The target is a bacterial ArsR family transcriptional regulator: MDKITAITLFESLASGVRLDIYRLLVRQCNAGMVAGEIASTLDVPPTNLSFHLKALTQAGMLTVTQEGRYQRYRANLPQMLDLIAYLTEECCAGQPEQCLDPGTLSPCAPPVSSPESPIPTRSKS

The starting design is a 64-residue minibinder: SVRRDLRRANRLLHRLARHPLDERTRREFFRTLDRIRRAGVSEAVPILADIMGEVAEAYYRMAQ

The site is mostly helical, with the target's Leu77, Met80, Leu81 and Ile84 forming a hydrophobic patch bordered by Arg23 and Thr88. The binder meets it with helices 1 and 3. All structures here are computed, so every effect on binding is a prediction rather than a measurement.

## Candidate 1: Y59L

Set against the starting design, the Y59L variant is predicted to be the inferior binder. Tyr59, on binder helix 3, rests against the target's Leu77 and Leu81, whereas the shorter leucine only grazes Leu77. Lost hydrophobic contact may explain the cost in this background. Tyrosine stays.

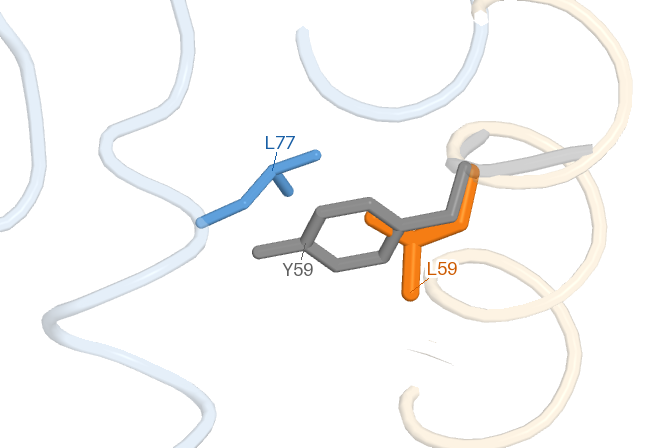
Y59L beside the target's Leu77, with the old side chain gray, the new one orange and the target's residues blue. Dashes in these pictures mark polar contacts in a single prediction; the text follows the consensus of the predictions, so the two can differ.

## Candidate 2: N10S

The N10S mutant should bind more avidly than the running best. On binder helix 1, serine keeps asparagine's hydrogen bond to the target's Thr88 but gives up Ile84 and Ala85. The binder shifts, perhaps because a smaller side chain lets it settle more comfortably. N10S is carried forward.

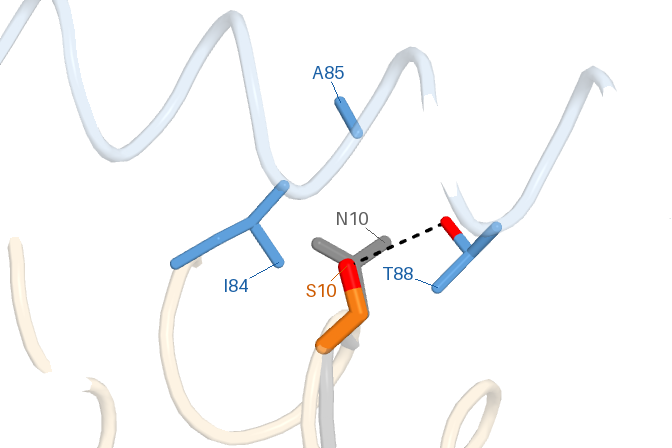
N10S with the target's Ile84, Ala85 and Thr88.

## Candidate 3: D50Y

If D50Y is introduced, the predicted verdict is impairment. Asp50, on binder helix 3, forms a salt bridge with the target's Arg23, which neutral tyrosine cannot replace. The binder also moves, and its Ala58 leaves the target's Cys29. Aspartate stays.

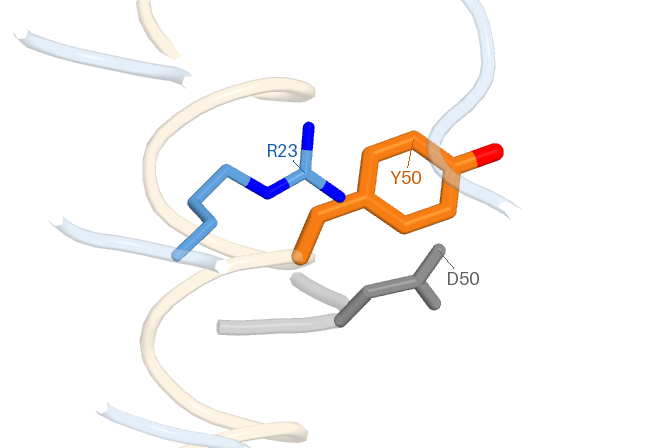
D50Y beside the target's Arg23.

## Candidate 4: L6H

In this model, L6H appears to leave the design far worse at binding. Leu6, on binder helix 1, only brushes the target's Thr88, yet with histidine the binder cannot be placed reliably. That light contact explains little, though leucine may support the binder's own fold. L6H is dropped.

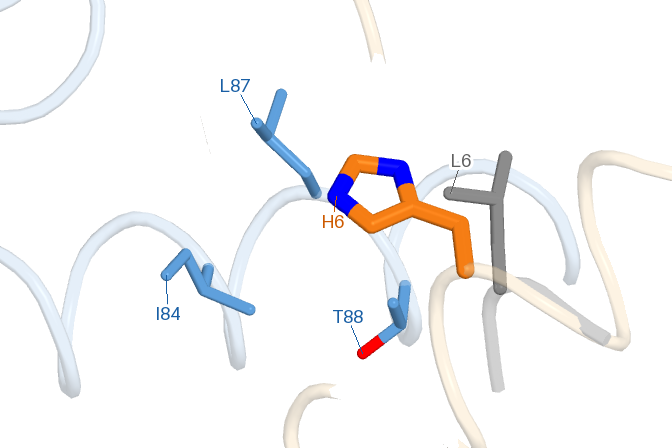
L6H overlaid on the earlier pose, with the target's Ile84, Leu87 and Thr88.

## Candidate 5: E54D

The modeled interaction of the E54D variant roughly keeps the strength of the running best. The shorter acid on binder helix 3 still pairs with the target's Arg23 and touches Val26 as the binder shifts. Charge seems to matter more than length, and Glu54 remains.

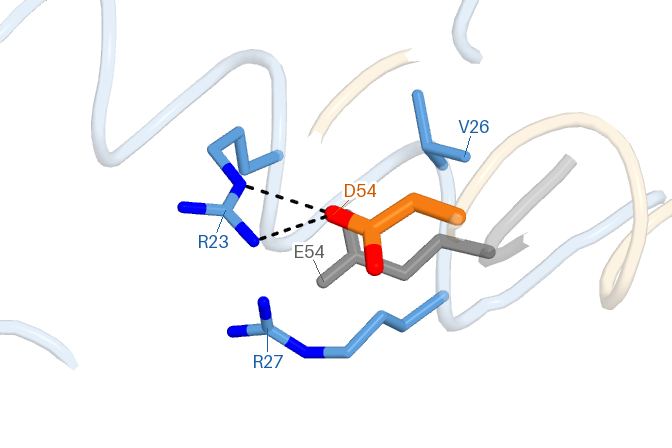
E54D with the target's Arg23, Val26 and Arg27.

## Candidate 6: V55F and Y59F

So here's the deal with the V55F and Y59F variant: it is predicted to bind far worse. On helix 3, Phe55 reaches beyond the target's Leu77 to Tyr22, Val26, Ala75 and Met80, while Phe59 trades the target's Leu81 for Pro107 and Cys108.

The repositioned binder gains salt bridges to the target's Glu89 and Glu90 but loses hydrogen bonds to Thr88 and the Leu81 backbone. Extra bulk may be displacing helix 1, though neither substitution is tested alone. Both are dropped.

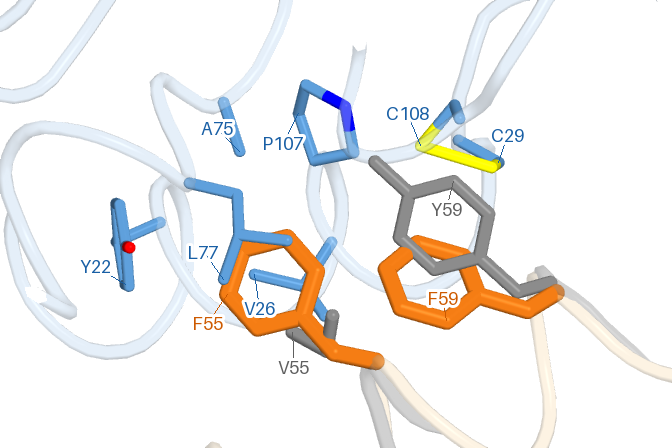
V55F and Y59F among target residues including Tyr22, Val26, Leu77 and Pro107.

## Candidate 7: H19D and Y59L

Set against the running best, the H19D and Y59L variant shows superior predicted binding. Binder position 19 lies in a loop and has no lasting target contact as either residue. Leu59 gives up tyrosine's contacts, the binder's Val55 loosens from the target's Leu77, and the binder's Ala58 meets the target's Val26. These changes do not readily explain the gain. Both substitutions are carried forward.

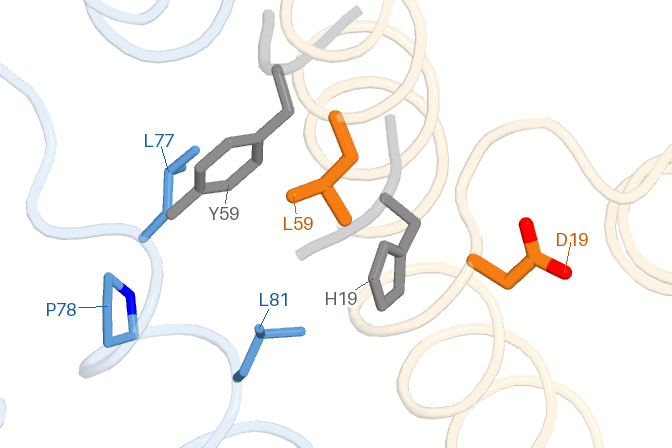
Y59L and H19D, with the target's Leu77, Pro78 and Leu81.

## Candidate 8: R7Y and V55Q

The R7Y and V55Q mutant should bind far less avidly than the running best. Beforehand, Arg7 on helix 1 skims the target's Thr88 and Glu90, and Val55 lightly touches the target's hydrophobic patch. Afterward, no dependable binding arrangement emerges. Polar glutamine may suit that patch poorly, but either substitution could be responsible, and neither is kept.

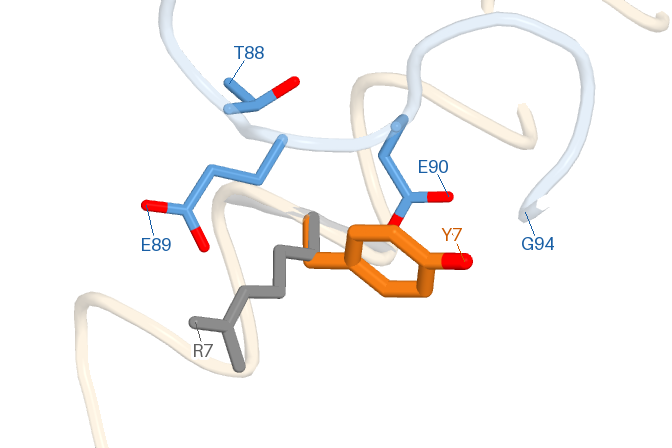
R7Y overlaid on the earlier pose, with the target's Thr88, Glu89, Glu90 and Gly94.

## Candidate 9: L59Y

If L59Y is introduced, the computed verdict is impairment. Tyrosine regains the target's Leu77 and Leu81, but the binder's Glu54 loses its packing against the target's Arg23 and its salt bridge to Arg27. The binder's Ala58 also leaves the target's Val26. With candidate 1, this suggests a trade-off whose balance depends on the rest of the binder. Leucine stays.

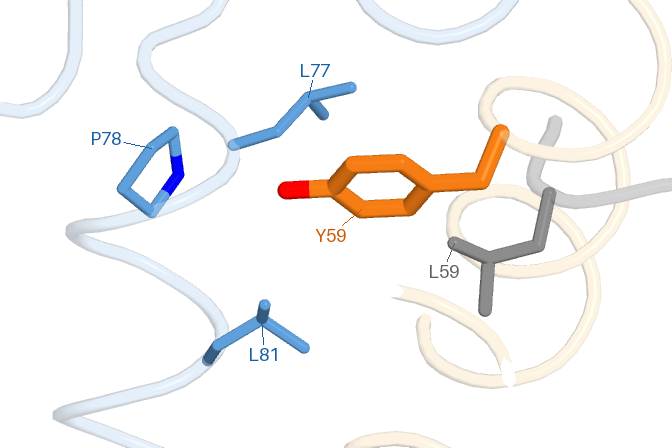
L59Y with the target's Leu77, Pro78 and Leu81.

## Candidate 10: T25V and L59Y

In this model, T25V with L59Y appears to leave the design worse at binding. Position 25, on binder helix 2, has no stable target contact either way, and the interface changes mirror candidate 9. Valine evidently does not rescue tyrosine, and the pair is dropped.

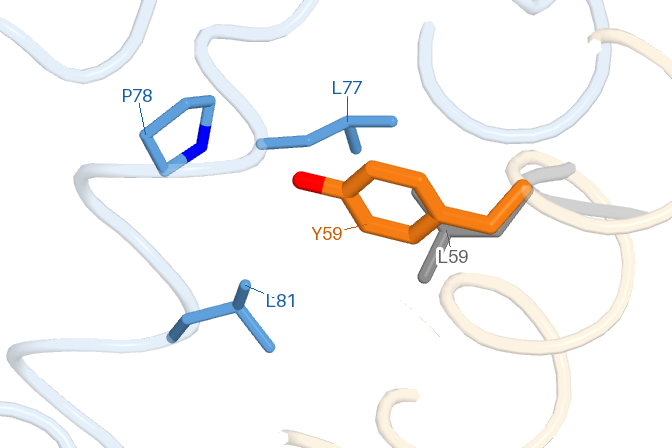
L59Y in this pair, beside the target's Leu77, Pro78 and Leu81.

## Candidate 11: D19H

The modeled interaction of the D19H variant loses strength against the running best. Neither loop residue holds on to the target. Elsewhere, the binder gains packing against the target's Ile84 and Leu77 and loses some against Arg23 and Val26. This reversal isolates Asp19 as helpful, presumably indirectly, so it stays.

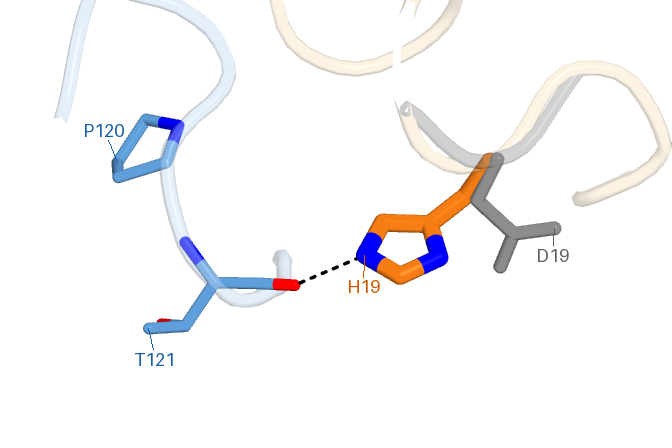
D19H with the target's Pro120 and Thr121.

## Candidate 12: T25V

Here's the deal with T25V alone: it is expected to bind worse. Neither residue engages the target, so contacts offer no explanation. Threonine's hydroxyl may simply suit this part of binder helix 2 better, and it is retained.

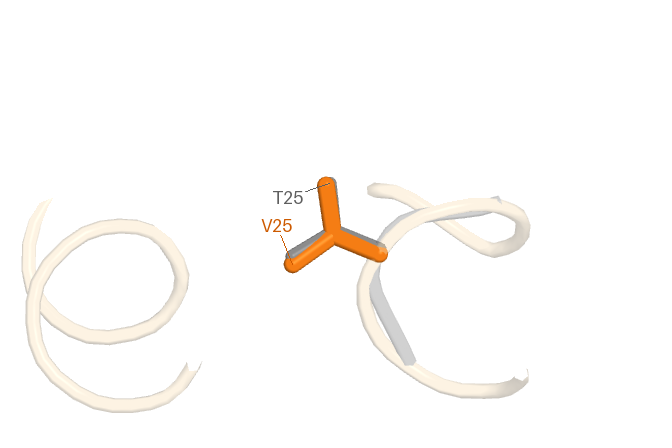
T25V, with no target residue near enough to draw.

## Candidate 13: P46S and L59Y

Set against the running best, the P46S and L59Y variant comes out superior in predicted binding. Tyr59 makes the same exchange as in candidate 9, recovering the target's Leu77 and Leu81 at the expense of contacts around Val26.

Only P46S separates the two candidates, so it earns the credit despite making no persistent target contact. Proline lacks a backbone hydrogen-bond donor, and replacing it may relax binder helix 3. Both substitutions are carried forward.

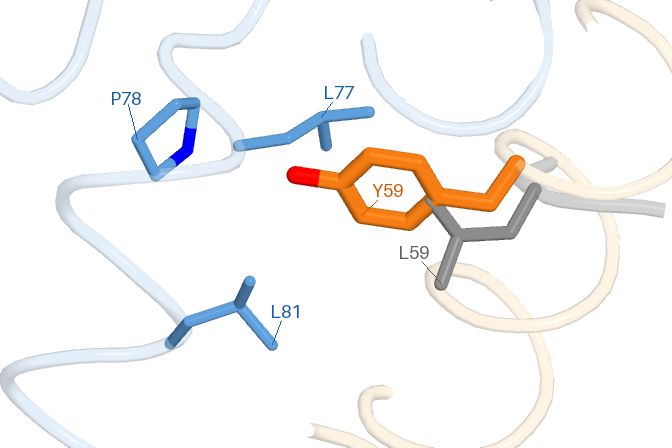
L59Y near the target's Leu77, Pro78 and Leu81.

## Candidate 14: M62T

The M62T mutant should bind less avidly than the running best. Met62, late in binder helix 3, lies against the target's loop residues Cys29 and Asn30. Threonine touches the target's Pro107 instead, probably lacking the reach for that loop. A new salt bridge from the binder's Arg7 to the target's Glu90 does not compensate, and methionine stays.

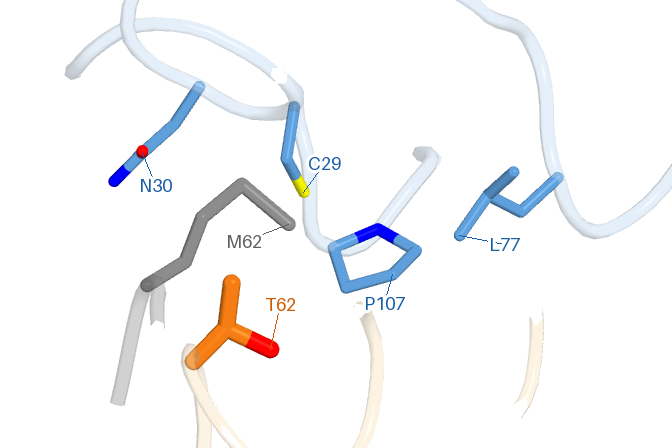
M62T with the target's Cys29, Asn30, Leu77 and Pro107.

## Candidate 15: H14N and E54D

If H14N and E54D are introduced, the predicted verdict is impairment. His14, on binder helix 1, hydrogen-bonds to the target's Leu81 backbone and nestles against Leu81 and Ala85, whereas asparagine scarcely reaches Leu81. The binder's Asp54 pairs with the target's Arg23 and Arg27. Since E54D was neutral earlier, albeit in another background, H14N is the likelier cause. Neither is kept.

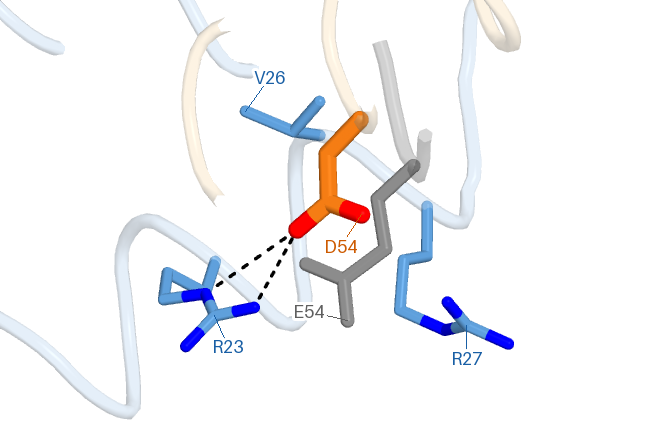
E54D beside the target's Arg23, Val26 and Arg27.

## Candidate 16: D50E

In this model, D50E appears to leave the design no better or worse at binding. Glutamate preserves the salt bridge to the target's Arg23 that tyrosine lost, suggesting that negative charge is what counts. Asp50 remains.

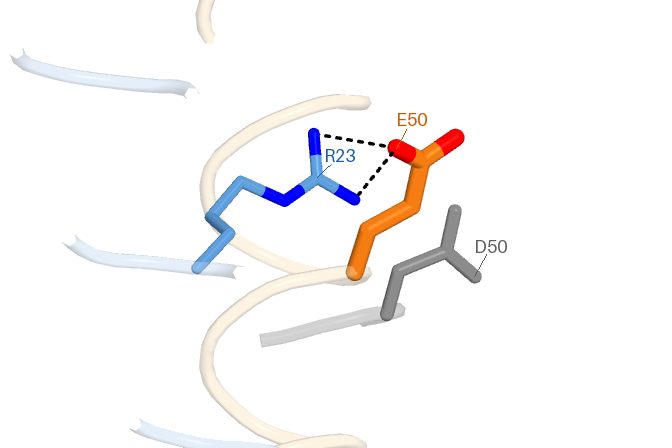
D50E beside the target's Arg23.

## Candidate 17: R3K

The modeled interaction of the R3K variant keeps about the strength of the running best. Arg3, early in binder helix 1, has no regular target partner, and the similarly charged lysine only grazes the target's Glu89. The binder's Arg7 slips off the target's Thr88 without evident cost. R3K is not adopted.

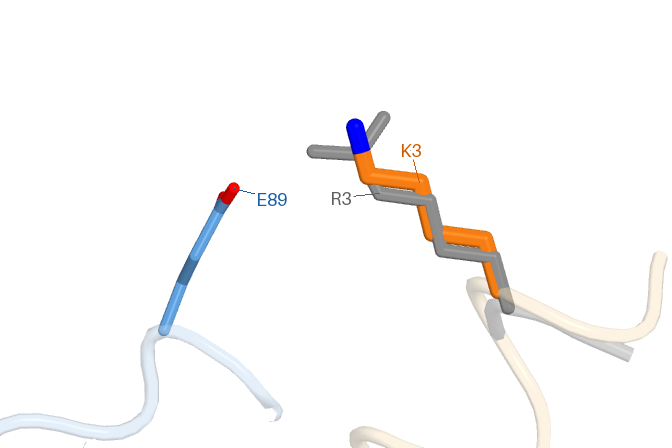
R3K beside the target's Glu89.

## Candidate 18: R7H and A58W

So here's the deal with R7H plus A58W: predicted binding is far worse. The binder's His7 hydrogen-bonds to the backbone of the target's Thr88, a residue that arginine leaned against. On helix 3, Trp58 presses on the target's Val26, Cys29 and Leu77, which alanine only brushed. The binder shifts, possibly to accommodate the large ring, but the two effects cannot be separated. Both substitutions are dropped.

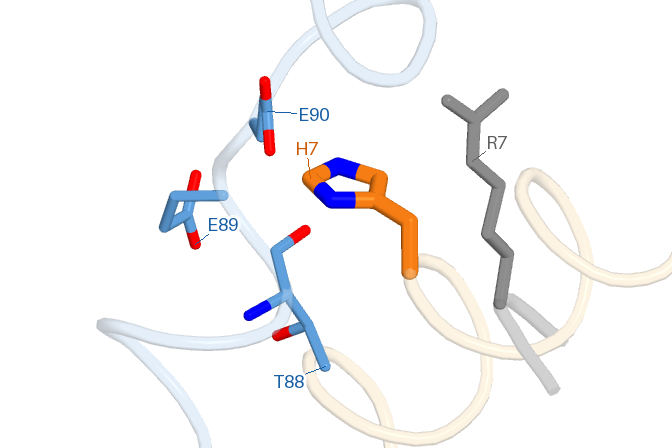
R7H with the target's Thr88, Glu89 and Glu90.

## Candidate 19: S10T and E54H

Set against the running best, the S10T and E54H variant shows far inferior predicted binding. The binder's Thr10 keeps the hydrogen bond to the target's Thr88 and adds contacts with Ile84, Ala85 and Glu90. Its His54 touches the target's Val26 but forfeits the Arg23 salt bridge. Lost charge and added bulk could both contribute, and neither substitution is kept.

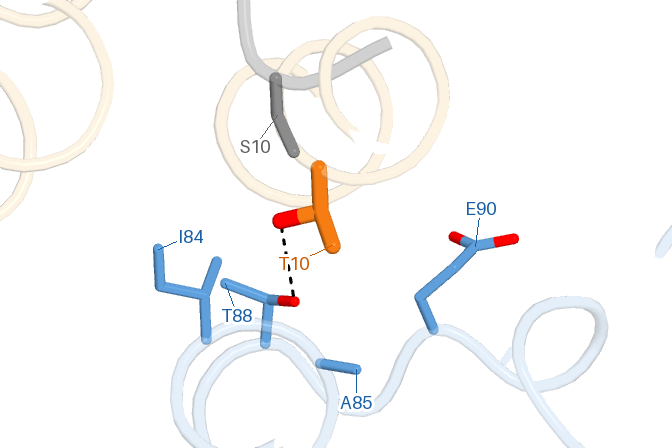
S10T with the target's Ile84, Ala85, Thr88 and Glu90.

## What this target wants

The overall best is candidate 13: SVRRDLRRASRLLHRLARDPLDERTRREFFRTLDRIRRAGVSEAVSILADIMGEVAEAYYRMAQ

It carries N10S, H19D and P46S, and is predicted to bind far better than the starting design, with a confidently modeled interface.

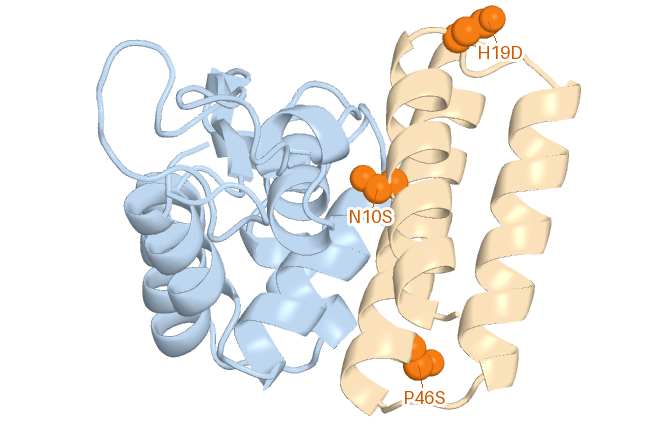
The final complex, with the target pale blue, the binder pale orange and the side chains that differ from the start as orange spheres.

The predictions favor a binder that covers the target's Leu77, Met80, Leu81 and Ile84 with hydrophobic side chains, here its own Leu13, Ile51, Met52, Val55 and Tyr59. Whether tyrosine or leucine does better at 59 depends on the surrounding sequence.

Around that center, they favor acids at binder positions 50 and 54 facing the target's Arg23, a small serine at 10 bonding to Thr88, histidine at 14 reaching the Leu81 backbone, and a long methionine at 62 against Cys29 and Asn30. The binder's Leu6, Asp19, Thr25 and Ser46 are also preferred despite little or no target contact.

They discourage removing those acids or shortening Met62. Bulky aromatics at 55 or 58 and a polar residue at 55 also look risky, though that evidence comes from paired substitutions. At this site, adding contacts does not by itself improve predicted binding.